A nanobody against a bacterial ubiquitinyl hydrolase 1

The surface this nanobody is meant to cover is made of two helical stretches, the loop that connects them and the loop that follows the second. It mixes charged and nonpolar side chains, and it belongs to a bacterial ubiquitinyl hydrolase 1, of which the sequence here may be a single domain. Nothing was measured at the bench: the structures and all effects on binding are a model's predictions.

Target sequence: MRLWHSELIPFLPKSQLLAQWRELNSIFKKQDQHILINYIYEYPKEDLYCYTALVLEEMRNRHINIRTIDKMEHYFENVQPSSIYEPFKQHHDIQYLTICYFNLLEKYIRGQKDFTSDQFENLKHFYEEKKEQLN

Starting nanobody: EVQLVESGGGVVQPGGSLRLSCAASGFKLRFYDMYWYRQAAGIERELIAAIYIGGSTYYVDSVKGRFTISRDNSENTMYLQMNSLRAEDTGLYYCARLKGYKLSTDDLDNFIWGQGTLVTVSS

The predicted pose of the binder on its target:
């Protein structure tokens, strides 16, 4: 269980995007404790709201229908973000981006069916450009 | 009960500005994609702008650069700022929300509508 780097959401293969939505709903219901996600509880709930919004936006762009948002509504019922912003900015840094990228690369190399060569090339191009912007 | 109430319509001259409001009750705006439609005389309602849960927006080409959709989640109100108004912008303006998340925007019966607010652009 992990939250992919927020900037990688548009580049996820469909199975990872759908899994991310399921994992978010598990967090909304159970507040799961896991070494790879526990940092999210050190941020305002607004950060997870903004992250969830990125996932839902990408699902809409791909015409993926969801059944319900009941757990999201309950979890965020007292949360009113004044704006949408980049979530988890300190944790989702270039090092975390690199970790997430190489995890996705491994899935592609192992022949994951729903990770097309075009999708992977878009991901690779984004990562390489992002890495070039940093010294 | 889910309700949408538009306000802010009126009569303005070409080149003028108006700000429309859509007050929502019975649900929280922050959990739904929200839409503005407009209906000119003799024409079906047409989508003109949308604001999605993540804050991204859509505009039909005829209003791009002139209209700005926004929302205030703390007031549970959506807005449409209309600048550089033209005669062809005259019509009833509706705010809308889909009845459920699985529903298509292609079917106007899938929406919950407000009563509309009239905008008249005339010299």
């Amino acid at each position: 269980m992990r939250l992919w780097h927020s900037e990688l959401i548009p580049f996820l293969p469909k199975s990872q995007l759908l899994a991310q939505w399921r994992e978010l709903n598990s967090i909304f219901k159970k507040q799961d404790q896991h070494i790879l996600i526990n940092y999210i509880y050190e941020y305002p709930k607004e950060d997870l709201y903004c992250y969830t919004a990125l996932v839902l936006e990408e699902m809409r762009n791909r015409h993926i229908n969801i059944r319900t948002i009941d757990k999201m509504e309950h979890y965020f019922e007292n949360v009113q973000p004044s704006s949408i912003y980049e979530p988890f900015k300190q944790h989702h840094d270039i090092q975390y981006l690199t970790i997430c990228y190489f995890n996705l690369l491994e899935k592609y190399i192992r022949g994951q069916k729903d990770f097309t060569s075009d999708q992977f090339e878009n991901l690779k191009h984004f990562y390489e450009e992002k890495k070039e912007q940093l010294n | 009960e889910v309700q949408l109430v538009e306000s802010g319509g009126g009569v303005v001259q070409p080149g003028g500005s108006l700000r429309l409001s859509c007050a929502a009750s019975g649900f929280k705006l922050r959990f739904y994609d929200m839409y503005w439609y407009r209906q000119a005389a003799g024409i079906e309602r047409e989508l003109i702008a949308a604001i999605y849960i993540g804050g991204s927006t859509y505009y039909v080409d005829s209003v791009k650069g002139r209209f700005t959709i926004s929302r205030d989640n703390s007031e549970n109100t959506m807005y449409l700022q209309m600048n550089s108004l033209r005669a062809e912008d005259t019509g009833l303006y509706y705010c809308a929300r889909l009845k459920g998340y699985k529903l298509s925007t292609d079917d106007l019966d899938n929406f919950i509508w407000g009563q509309g607010t009239l905008v008249t652009v005339s010299s």

Residues are numbered sequentially along each chain, without an antibody numbering scheme. Each step mutates the best design so far, the incumbent, and is judged against it.

The first step, G54K in the binder's CDR2, is computed to be unfavorable. It puts a long, positively charged side chain where there was none. Neither the starting design nor this variant can be placed on the target with confidence, so no contact explains the loss. Gly54 stays.

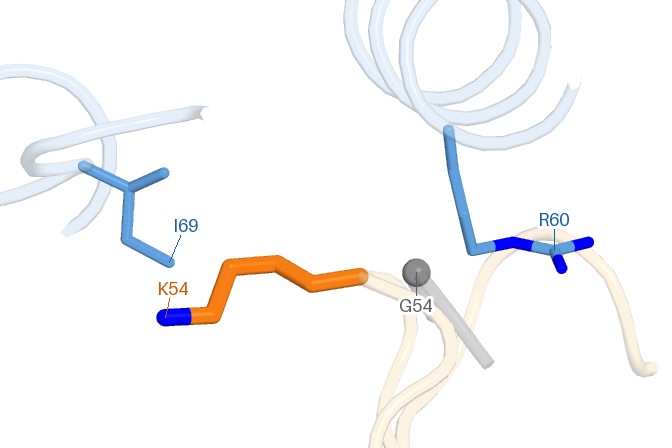
G54K near target Arg60 and Ile69, with the designs superposed, the old residue in gray, the new one in orange and the target's residues in blue. These views use one predicted model apiece and draw its polar contacts as dashes; the text goes by what most predictions agree on, which may be fewer bonds.

With Y52D, also in CDR2, predicted affinity decreases. A broad aromatic ring gives way to a short carboxylate, changing both size and charge, but the binding geometry is still too uncertain to say which matters. The starting design remains the incumbent.

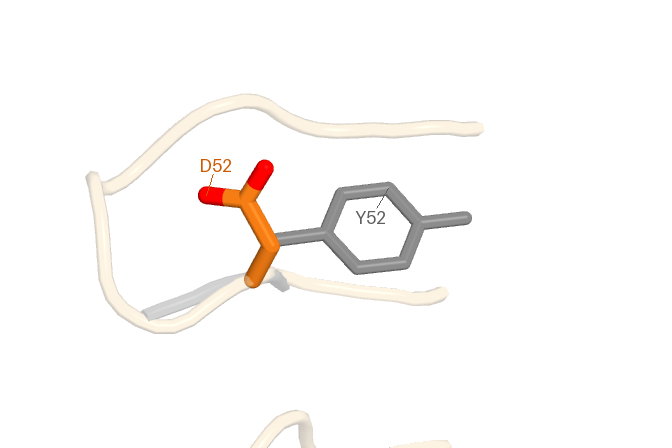
Y52D with the designs superposed and no target residue near enough to be drawn.

Back at binder position 54, G54Q is computed to be unfavorable, again with no reliable placement. Since neutral glutamine loses ground as lysine does, positive charge alone is an unlikely cause. The position may have little room, or may need a backbone conformation that glycine adopts most easily. The mutation is dropped.

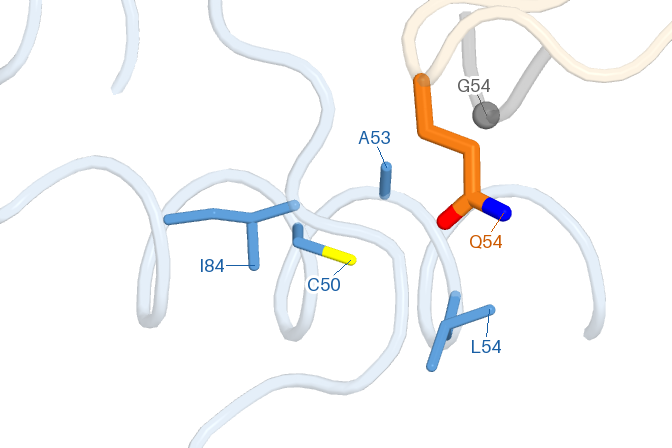
G54Q with target Cys50, Ala53, Leu54 and Ile84.

G100I moves the series into CDR3, and predicted affinity increases. The nanobody now settles into a defined position on the target, although its Ile100 makes no consistent contact there, so the gain is not explained by direct packing. One plausible reading is that replacing glycine narrows the conformations open to the loop and helps present the neighboring residues. This variant becomes the incumbent.

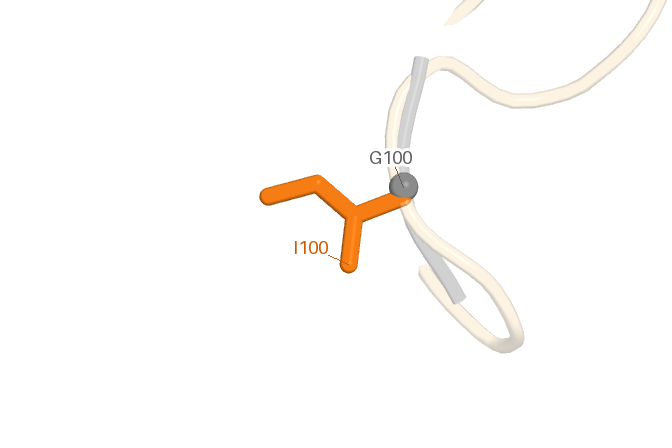
G100I, with no target residue near enough to be drawn.

The paired CDR1 mutations R30Y/F31L are computed to be favorable. Binder Arg30 lies against target Tyr49, hydrogen bonds to it through its own backbone, and also bonds to the target backbone at Phe76, Glu77 and Val79. Tyr30 keeps all of this and extends the packing to target Val79, Gln80 and Pro81, a stretch of loop that suits a flat ring with a polar tip. Binder Leu31 retains the phenylalanine's contacts with target Met72, Glu73 and Phe76 but gives up Tyr49.

The rest of the interface adjusts too. Binder Ile53 now rests on target Tyr49, and the framework residue Asn73 hydrogen bonds to the backbone of target Pro81. Binder Ser56 loses its hydrogen bond to target Glu57, while binder Lys102 shifts from target Arg60 to Arg67. The tyrosine's broader packing is an attractive explanation, but the mutations arrive together and neither can take the credit alone. Both are carried forward.

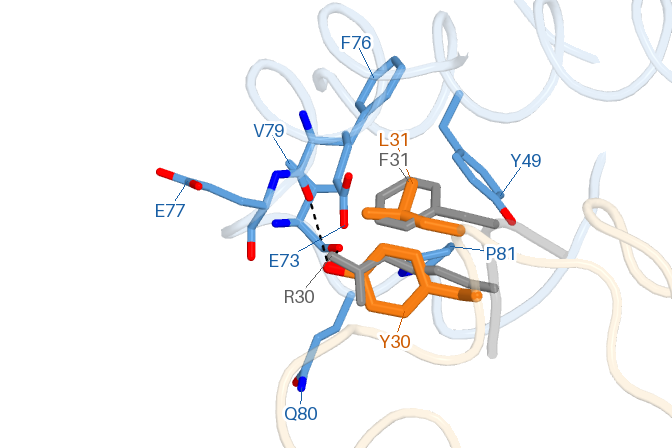
R30Y/F31L with target Tyr49, Glu73, Phe76, Glu77, Val79, Gln80 and Pro81.

Next comes Y30R/S56G, for which predicted affinity decreases sharply. In the incumbent, Tyr30 packs against target Tyr49 and the loop from Val79 to Pro81, and Ser56 hydrogen bonds to target Arg60. With both replaced, the model no longer finds a dependable position for the binder. Arg30 was compatible with a defined complex earlier, alongside Phe31 and Ser56, so the damage may come from losing the ring, losing the serine or combining these changes with Leu31. The incumbent keeps Tyr30 and Ser56.

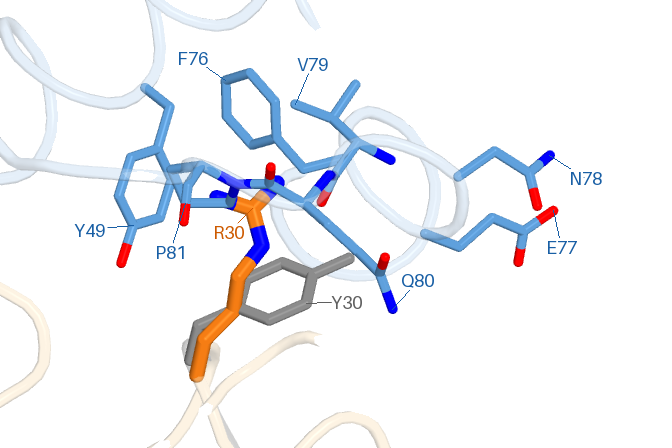
Y30R with the designs superposed, showing target Tyr49 and the stretch from Phe76 to Pro81.

For K102L in CDR3, predicted affinity increases by a large margin. Binder Lys102 touches only target Arg67. Leu102 instead sits among target Met59, Arg60, Asn65 and Ile66, where the first helical stretch runs into the connecting loop, and its backbone hydrogen bonds to that of Ile66. Methionine, isoleucine and the aliphatic stem of arginine offer a largely nonpolar surface, which probably accommodates leucine much better than a charged amine that needs to stay solvated.

Elsewhere, binder Leu31 reaches target Tyr49, binder Ile100 comes to rest on target Arg67, and the backbone of binder Gly54 hydrogen bonds to target Glu57. Binder Tyr30 gives up its bond to the backbone of target Glu77. Leu102 joins the incumbent.

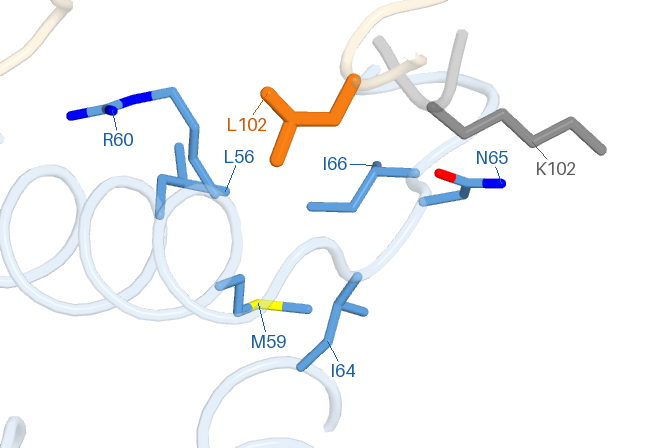
K102L with the designs superposed, showing target Leu56, Met59, Arg60, Ile64, Asn65 and Ile66.

At the adjacent position, Y101R is computed to be strongly unfavorable. Binder Tyr101 lies against target Leu56, Ile66 and Ile69, while its backbone pairs with the target backbone at Ile66 and Arg67. The arginine variant cannot be placed reliably at all. Arginine could in principle make the same backbone bonds, so the likelier problem is the exchange of an aromatic ring for a charged group on an aliphatic patch. Tyr101 is retained.

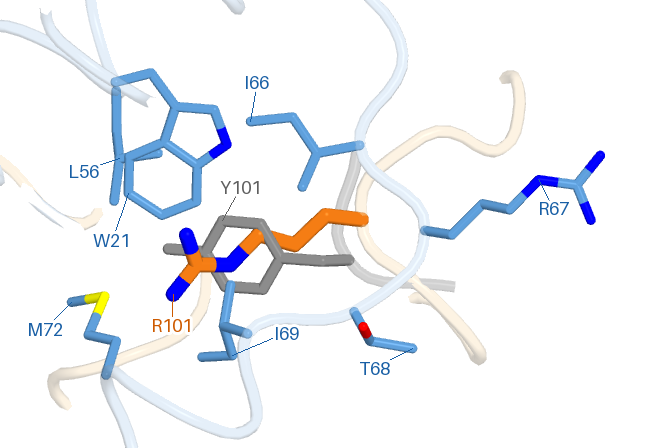
Y101R with the designs superposed, among target residues including Leu56, Ile66, Arg67 and Ile69.

L103A shortens another CDR3 side chain and is computed to be favorable. Leucine and alanine each only graze target Asn65, so the contacts do not account for the gain. A large nonpolar group with so little to pack against may simply be of no use here, or the effect may lie within the loop itself. Ala103 is carried forward.

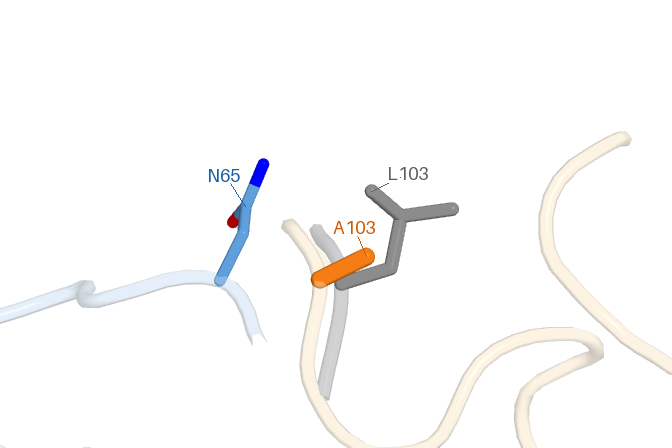
L103A beside target Asn65.

I100K leaves predicted affinity about where it was. Binder Lys100 lies against target Arg67 just as the isoleucine does, with no evident cost from bringing like charges together. This suggests that the earlier gain at position 100 does not depend on a hydrophobic side chain. The incumbent keeps Ile100.

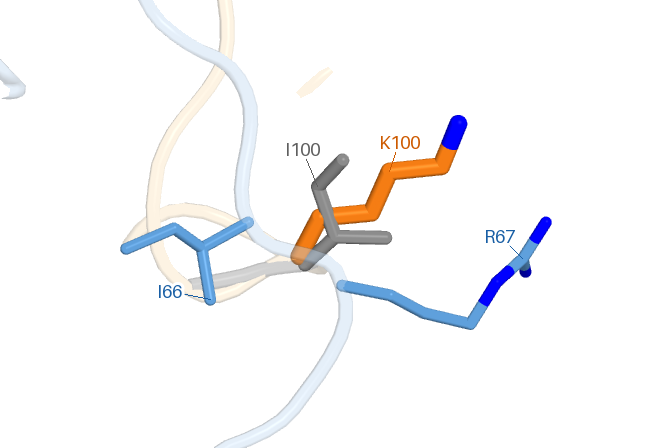
I100K with target Ile66 and Arg67.

In CDR2, Y52F is computed to be roughly neutral. Either ring packs against target Arg60, a common partner for an aromatic face, and the hydroxyl appears dispensable. Together with the loss for Y52D, this points to the ring as the useful part, although the aspartate was tried in a design with no defined binding geometry. Tyr52 stays.

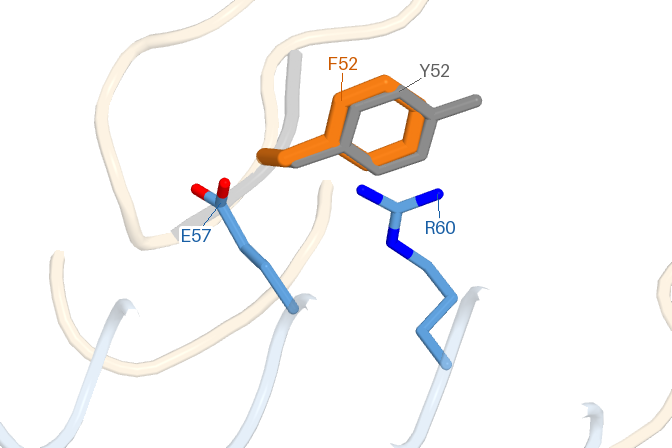
Y52F with target Glu57 and Arg60.

With A103Y, predicted affinity is essentially unchanged. Binder Tyr103 packs against target Asn65, which the alanine only brushes, and binder Ser56 gains a hydrogen bond to target Glu57. These added contacts bring no net advantage, so Ala103 remains. Because tyrosine is tolerated, bulk alone cannot explain why leucine fares worse than alanine here.

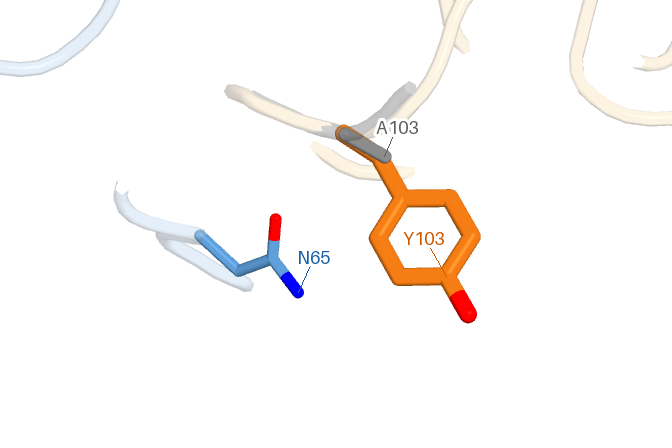
A103Y beside target Asn65.

The step L102D is computed to be highly unfavorable. Binder Asp102 touches target Ile66 and Arg67, but lacks the leucine's packing on Met59, Arg60 and Asn65 and its backbone bond to Ile66. The losses spread to the other loops: binder Asp33 loses its salt bridge with target Arg60, binder Leu31 leaves target Tyr49, and binder Ile53 leaves target Ala53. A hydrogen bond gained between binder Ser56 and target Arg60 does not compensate. Lysine and aspartate both do much worse than leucine, which suggests that this spot favors a nonpolar group over either charge. Leu102 is kept.

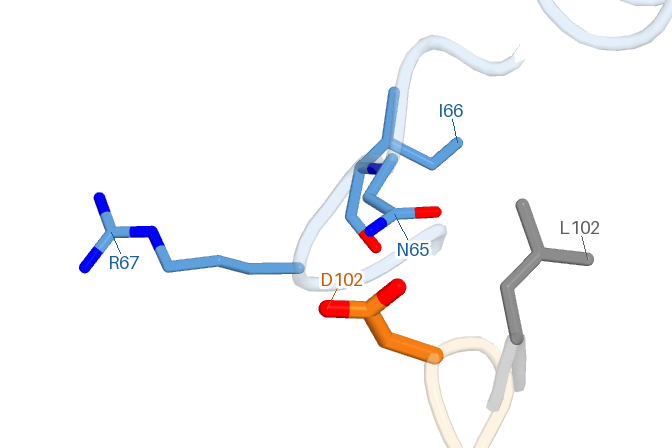
L102D with the designs superposed, showing target Asn65, Ile66 and Arg67.

K28A, in CDR1, makes no appreciable difference to predicted affinity. Binder Lys28 has only a glancing contact with target Glu77, and Ala28 has no persistent contact at all. The opposite charges might look like a useful pair, but they seem to contribute little at this rim of the interface. The incumbent is unchanged.

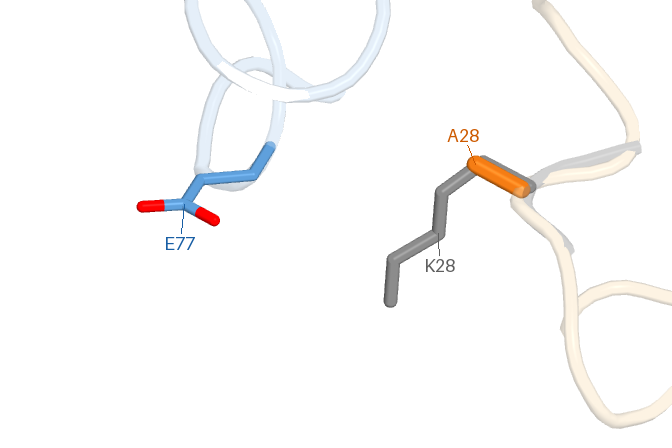
K28A beside target Glu77.

For I100D, predicted affinity holds about steady. Binder Asp100 rests on target Arg67, as isoleucine does, and the complementary charge brings no clear benefit. Nonpolar, basic and acidic residues thus perform alike here, consistent with the idea that what matters is having something other than glycine. Ile100 stays.

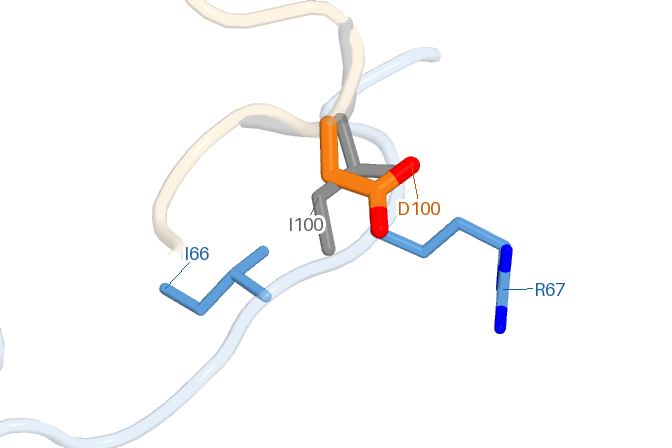
I100D with target Ile66 and Arg67.

The best design overall carries R30Y/F31L/G100I/K102L/L103A, and its predicted affinity is far higher than that of the starting nanobody, with a confidently modelled interface.

Final nanobody: EVQLVESGGGVVQPGGSLRLSCAASGFKLYLYDMYWYRQAAGIERELIAAIYIGGSTYYVDSVKGRFTISRDNSENTMYLQMNSLRAEDTGLYYCARLKIYLASTDDLDNFIWGQGTLVTVSS

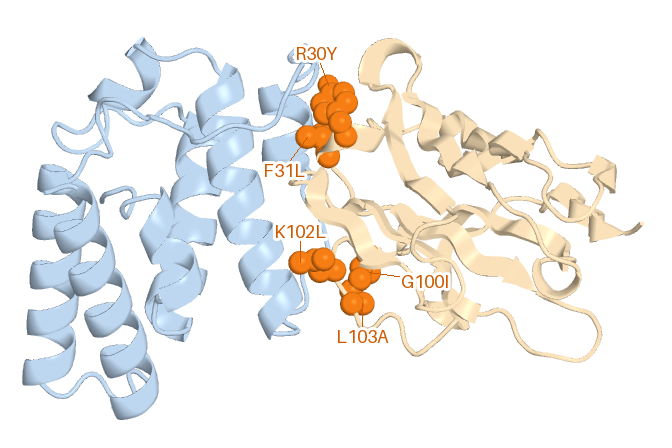
The whole final complex, with the target in pale blue, the binder in pale orange and the side chains that differ from the start as orange spheres.

What the predictions favor most clearly on this target is a CDR3 that lays an aromatic residue at 101 and an aliphatic one at 102 over target Leu56, Met59, Ile66 and Ile69, while pairing its backbone with target Ile66 and Arg67. In CDR1 they favor Tyr30 and Leu31 as a pair, covering target Tyr49, Phe76 and the loop through Pro81. In the final model, target Arg60 forms a salt bridge with binder Asp33 and meets a ring at binder position 52, where tyrosine and phenylalanine serve about equally. Binder Tyr32, Ile53 and Asn73 also make contacts, though like Asp33 they were never varied.

The predictions leave latitude at binder position 28, at 100 apart from glycine, and at 103, where alanine or tyrosine is preferable to leucine. They argue strongly against charged residues at 101 or 102, and against giving up Tyr30 and Ser56 together. On less certain structural grounds, they also disfavor aspartate at 52 and long polar side chains in place of Gly54.